The target is a Roadblock/LAMTOR2 domain-containing protein from Rhodobacterales.

Target sequence: MSIDAALASAIETIPDCIAAGYVDMETGMLLGIEASDRENAEALENLALAVANLFQGRGTKGFEDLLRSAGIDEVEHPGFGEIAVFASDRLHIFLRTPEYPDHVVCYICRDSANIGLALTKSHLSLRPVAAAV

Starting binder sequence: MFKILKLDLDPDKKEGKLKEYDVNGNLLKETDITDDVKDLSDDEIRYVKKNSKYYLQLYPDPDGGVEEAIRRMIEYLEQ

The predicted pose of the binder on its target:
């Protein structure tokens, strides 16, 4: 199964999902892309470098410090694993894959998406998507 | 504005909540998501519980779209 086909399958399971991308953070390039139209595909292409910078920068330490200072007392793990962004009337979900720590899957959902279900289904998609890499 | 989100799942009861905190750790909102997770298997719920930690969310929607939102997150976290 190609990475694009695995992304298409993930889109079918994630509520109100309209686009998916798979980013190699080392290069800042999309390894895979599936989108409902050209505009959403261009959005994924344009954000890949910014996503890579977010996950590989010193911001990962900053997030750990933020959680600690907020009294959220979890056992620490390396860096960001998960980010949700509302922008341009869309929900964006960015998840680092456990299988490839230098890769991030990106999902774009309509603003109607149930965020709890979207986050849940997005996590469940990680293993099948990473298996196609 | 930044929020911290958590999926708080109970695989034994097949229950779930989405918890939202401010950056100081004050709980702002809990949403019952049990209806969203009840059809998942125990193994699926355990997988999500194990692999989901905390999400940083930028809300409300910022000017400049998702790229600007990401830049603001980087700036905030690296201050």

All structures here are computed, and every effect on binding is predicted from them rather than measured.

The first variant combines V37T and E67Y and scores about level with the starting design, which stays as the current lead. Binder position 37, in helix 1, only grazes target T120 with either side chain. In helix 3, Y67 extends toward target A50 but, like the glutamate, makes only glancing contact with target N46 and L47.

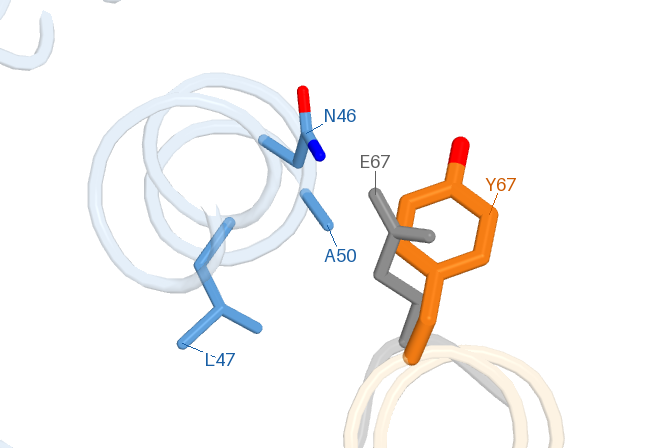
E67Y beside target N46, L47 and A50, with the old side chain in gray, the new one in orange and target residues in blue. These views use one predicted model apiece and draw its polar contacts as dashes; the text goes by what most predictions agree on, which may be fewer bonds.

L56R with P62A is predicted to weaken binding. In binder strand 4, L56 lies against target F63 and F80 and forms a backbone hydrogen bond with target A84. Arginine keeps none of this, and the loop substitution P62A loses contact with target A87. A charge is plausibly unwelcome beside the phenylalanines, though the two effects are not separated.

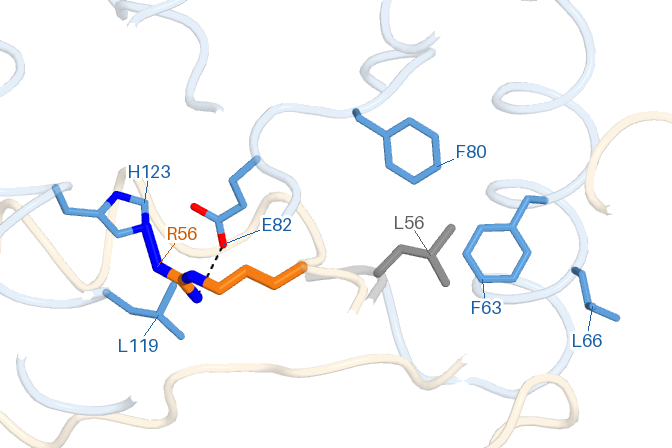
L56R with target F63, L66, F80, E82, L119 and H123.

M73I leaves predicted binding essentially unchanged and is not kept. From binder helix 3, methionine reaches target L54, I83 and V85, while the shorter isoleucine retains only I83. A new backbone hydrogen bond between binder L58 and target A84 may help offset the loss.

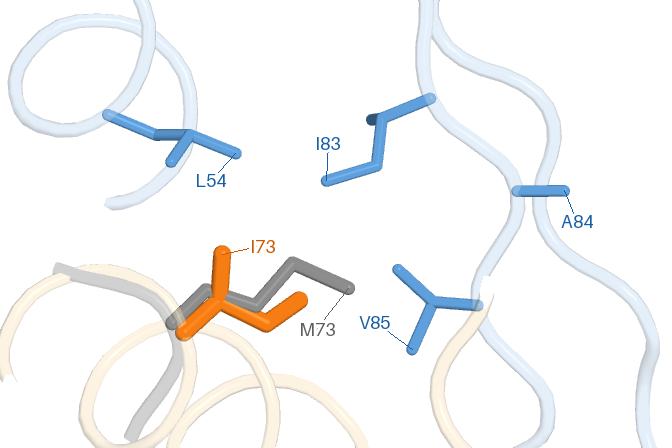
M73I with target L54, I83, A84 and V85.

N24K scores above the starting design and becomes the current lead. This binder loop position only brushes target A70, before and after, and a few contacts elsewhere disappear. The contacts do not explain the gain.

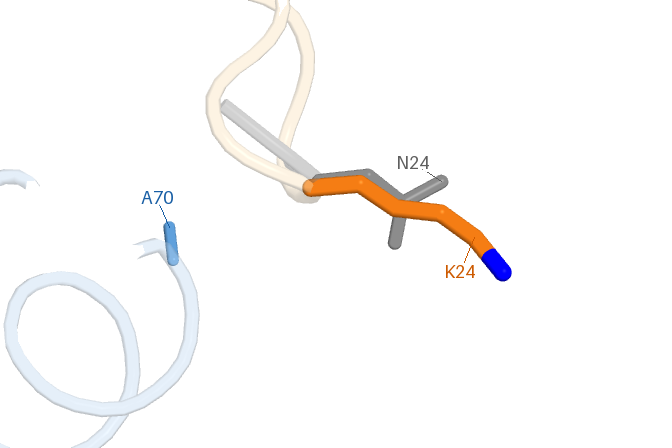
N24K beside target A70.

With Y54T, predicted binding is weaker than for the current lead. The binder's loop tyrosine covers target F63, L67 and I72 and hydrogen bonds to the I72 backbone. Threonine finds a hydrogen bond to target E74, but of that hydrophobic patch it reaches only L67. The smaller side chain probably leaves too much of the patch uncovered.

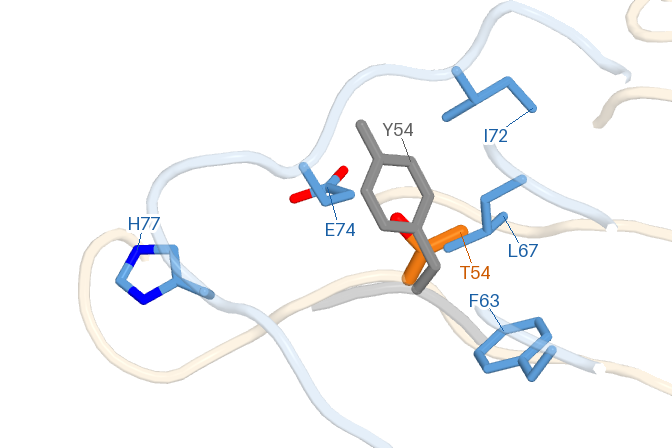
Y54T with target F63, L67, I72, E74 and H77.

Y21L together with E44W scores far below the current lead. In binder strand 2, Y21 rests against target I72, which leucine scarcely reaches. In helix 2, W44 touches target L124 as the glutamate did, while nearby binder Y47 loses that contact. Binder E78 also loses its hydrogen bond to the target R58 backbone. Lost cover on I72 or crowding by tryptophan could each contribute.

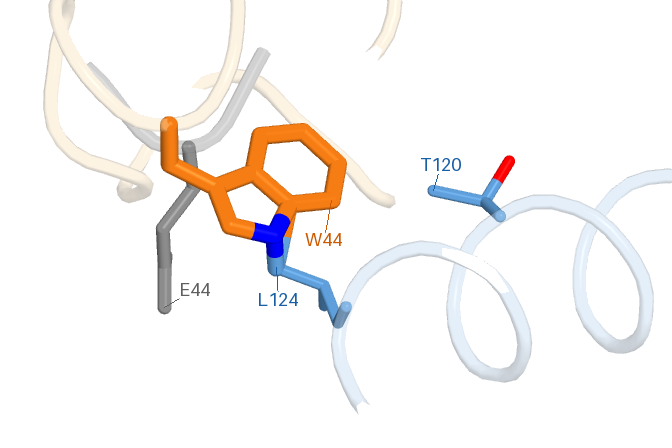
E44W with target T120 and L124.

Pairing L40T with L56I is predicted to weaken binding. The binder's loop residue L40 sits against target L124, whereas threonine only skims K121 and L124, and binder Y47 loses L124 too. In strand 4, I56 keeps target F63 and the backbone bond to A84, and adds F80. Reduced cover on L124 is thus a reasonable suspect, although neither substitution is tested alone.

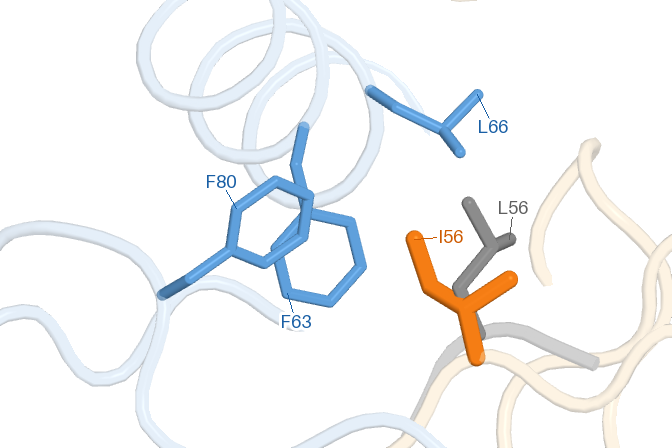
L56I with target F63, L66 and F80.

For K53R plus Y54F, neighbors in a binder loop, predicted binding is weaker. R53 keeps the backbone bond to target E82 and adds a salt bridge to target D73, contact with V75 and a hydrogen bond to the G79 backbone. F54 keeps target F63 and L67 and gains F80, but loses both the contact and the hydrogen bond with I72. Y54T also loses I72, hinting that this contact matters, and here the new polar contacts do not rescue the pair.

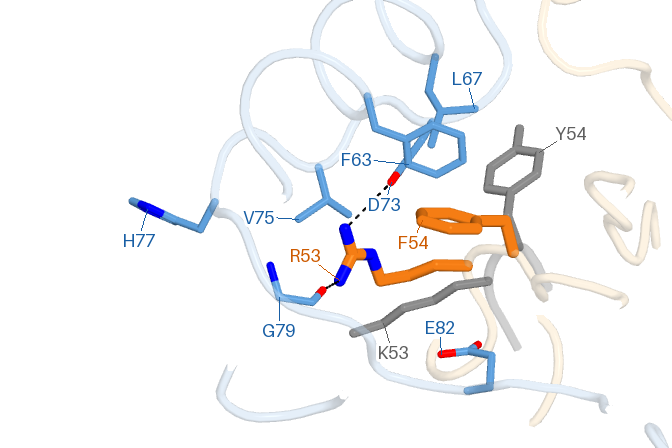
K53R and Y54F with target F63, L67, D73, V75, H77, G79 and E82.

K53E also scores below the current lead. The binder's backbone bond to target E82 survives, but the side chain trades contact with E82 for contact and a hydrogen bond with target H77. Binder Y54 also comes away from target F63. A negative charge may be poorly suited to a site near the target's acidic D73 and E82.

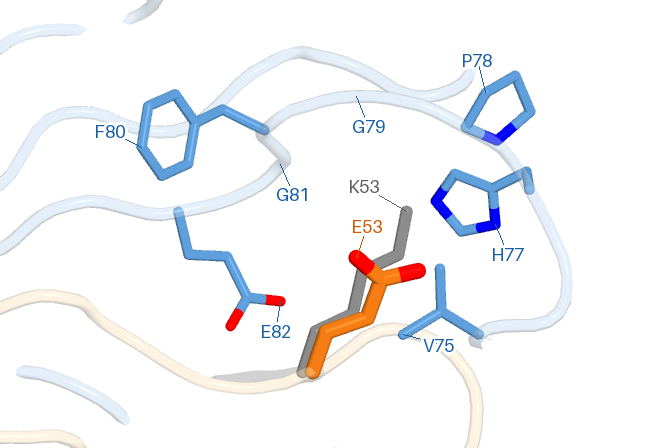
K53E with target V75, H77, P78, G79, F80, G81 and E82.

E67K and I70K, both in binder helix 3, are together predicted to weaken binding. I70 nestles against target A50, L54 and F94, while K70 merely grazes target N53 and L54. K67 loses even the glutamate's faint contact with target N46 and L47. This largely hydrophobic surface probably offers little to compensate for burying a lysine's charge.

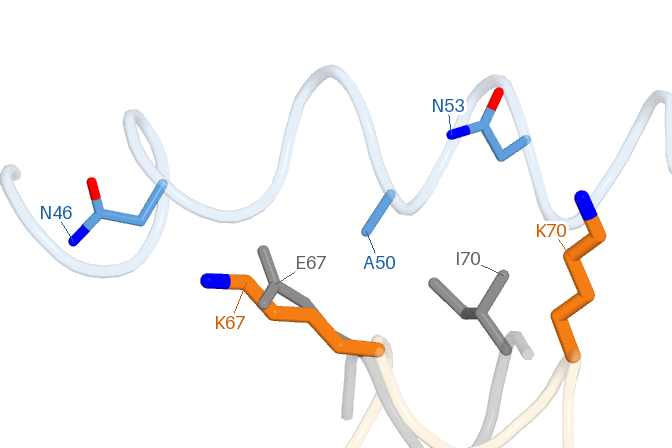
I70K and E67K with target N46, A50 and N53, the old binder laid onto the new pose.

Predicted binding is weaker with V48F. From binder helix 2, valine fits against target T120, H123 and L124, but phenylalanine retains only H123. Farther away, binder I4 and V23 lose target L66, and binder Y54 loses target I72. The ring may be too bulky for this spot, shifting how the binder sits.

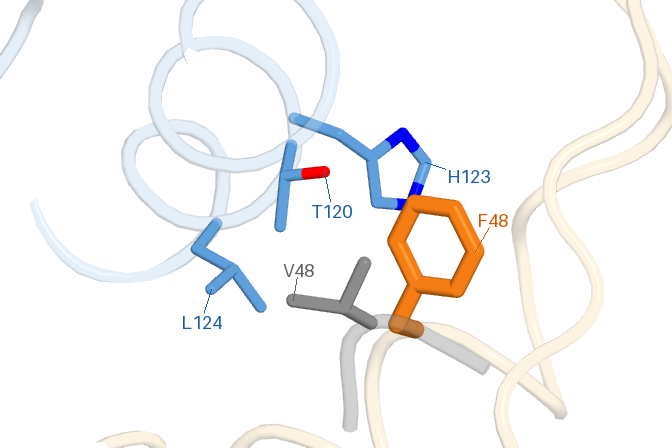
V48F with target T120, H123 and L124.

Y55M is predicted to strengthen binding and joins N24K in the current lead. In binder strand 4, tyrosine contacts target E82 and L119 and hydrogen bonds to H123. Methionine gives up that bond, keeps E82 and L119, and adds target I83 and A84. Next door, binder L56 gains a backbone bond to target E82 and regains F80. The flexible, nonpolar side chain seems to let the binder and target strands pair more closely.

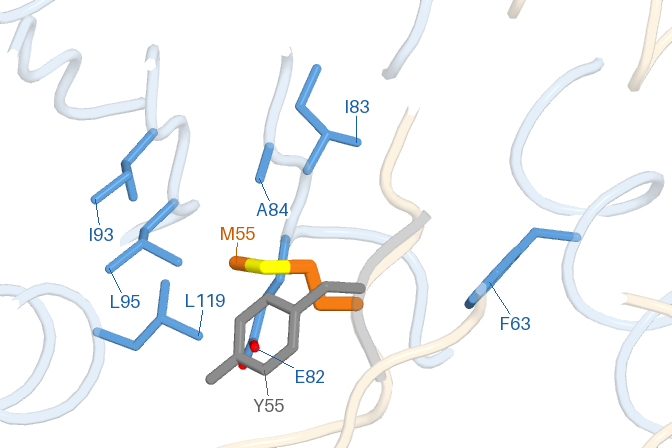
Y55M with target F63, E82, I83, A84, I93, L95 and L119.

I70M scores about the same as the current lead and is set aside. In binder helix 3, methionine keeps target A50, L54 and F94 and adds V51 and I83, while binder M73 loses target V85. The longer reach brings no clear predicted benefit.

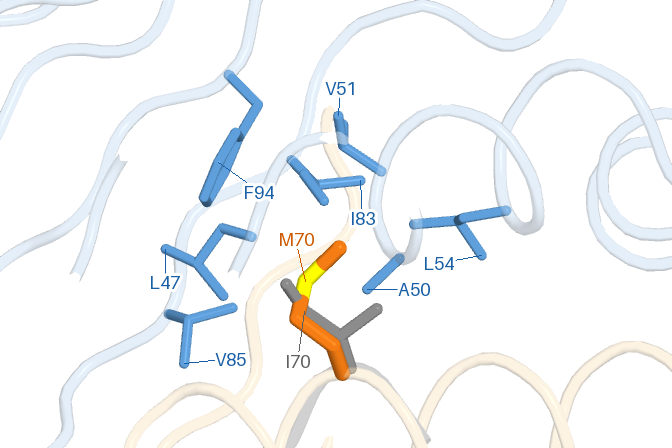
I70M with target L47, A50, V51, L54, I83, V85 and F94.

With Q57A and E67M, predicted binding is stronger, and both substitutions enter the current lead. In binder strand 4, Q57 contacts target A84 and F86, whereas alanine only brushes A84. In helix 3, M67 settles against target N46, L47 and A50, making firmer contact than glutamate, tyrosine or lysine does. Binder L18 also picks up target I115. Methionine's fit is a plausible source of the gain, but the credit belongs to the pair.

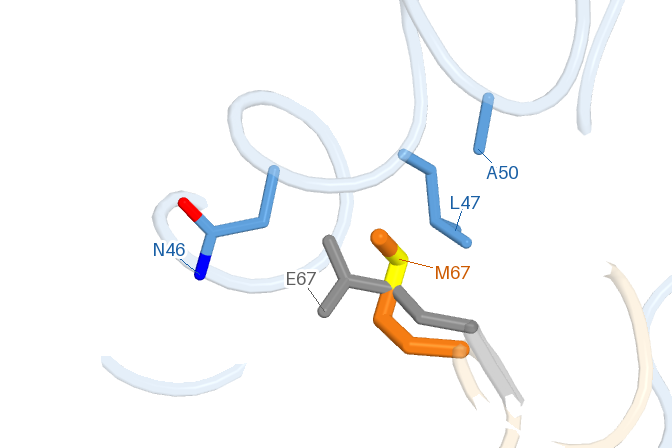
E67M with target N46, L47 and A50.

L40F makes no appreciable difference to predicted binding, so the current lead keeps leucine. From its binder loop, phenylalanine retains target L124 and spreads onto L117, T120 and K121, and binder D43 gains a salt bridge to target R127. The site appears to accept a larger hydrophobic group without rewarding it.

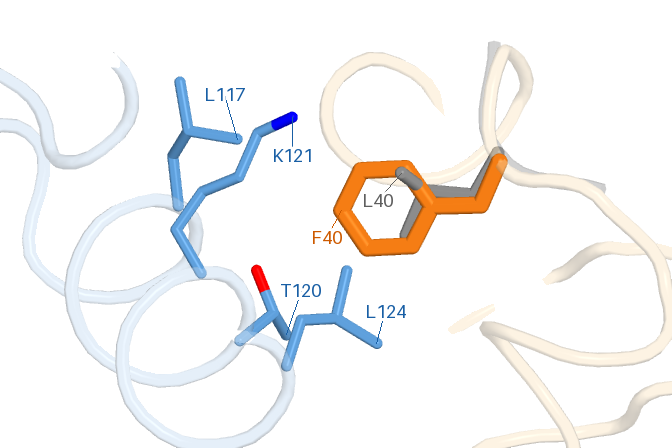
L40F with target L117, T120, K121 and L124.

V23T with P62A, both in binder loops, scores on a par with the current lead and is not carried forward. Threonine, similar in shape to valine, keeps the contact with target L66. P62 has no lasting target contact by now, and alanine only grazes target S88. This tolerance points toward L56R as the cause of the earlier decline, though the surrounding design differs.

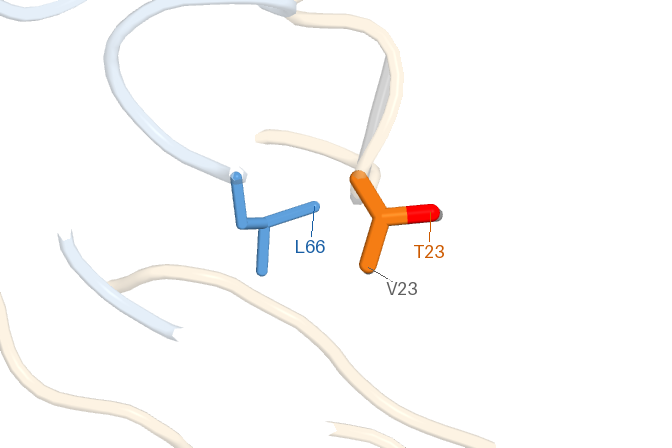
V23T beside target L66.

I70L likewise leaves predicted binding about where it was, and isoleucine stays. In binder helix 3, leucine keeps target A50 but loses L54, and binder M67 loses target N46. Together with I70M, this suggests some freedom among hydrophobic side chains here.

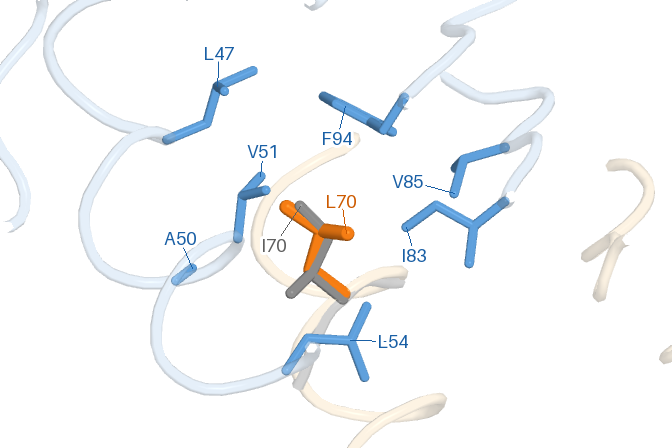
I70L with target L47, A50, V51, L54, I83, V85 and F94.

The best design overall carries N24K, Y55M, Q57A and E67M. It scores far above the starting design, and its interface is predicted with confidence.

Final binder sequence: MFKILKLDLDPDKKEGKLKEYDVKGNLLKETDITDDVKDLSDDEIRYVKKNSKYMLALYPDPDGGVMEAIRRMIEYLEQ

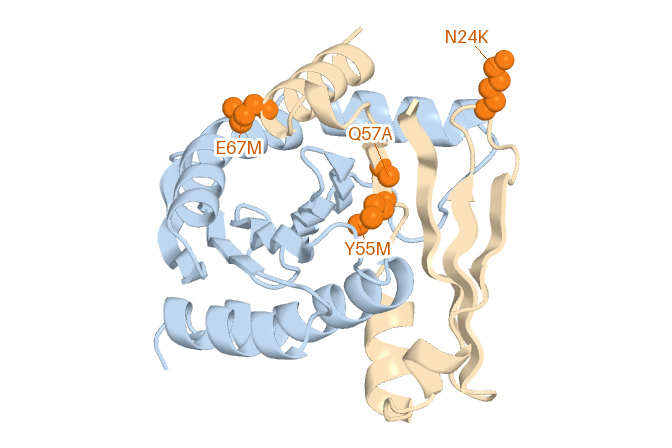
The whole final complex, with the target in pale blue, the binder in pale orange and the side chains that differ from the start as orange spheres.

The predictions favor a binder that pairs a strand with the target and covers the hydrophobic surfaces on both sides of it. Binder L56 and L58 supply backbone hydrogen bonds to target E82, A84 and F86. Methionine is preferred to tyrosine at binder position 55, beside target I83, A84 and L119, and position 56 appears to need a hydrophobic side chain against target F63 and F80. Tyrosine is the best residue tried at binder position 54, spanning target F63, L67 and I72.

Along binder helix 3, the models favor nonpolar side chains: methionine at 67 (gained together with A57) against target N46, L47 and A50, isoleucine, leucine or methionine at 70, and methionine or isoleucine at 73. Binder I74 and L77, never varied, extend this surface to target L54 and F63. Facing target L124, a compact valine suits binder position 48, and leucine or phenylalanine suits position 40. Lysine is favored at binder position 53 and, for reasons the contacts do not show, at 24.

The predictions argue against a bulky ring at binder position 48, a small residue at 54 and an acid at 53. Evidence from paired substitutions also cautions against positive charges at 56, 67 and 70, threonine at 40, and especially Y21L combined with E44W. Extra contacts alone, as with I70M and L40F, do not ensure stronger predicted binding.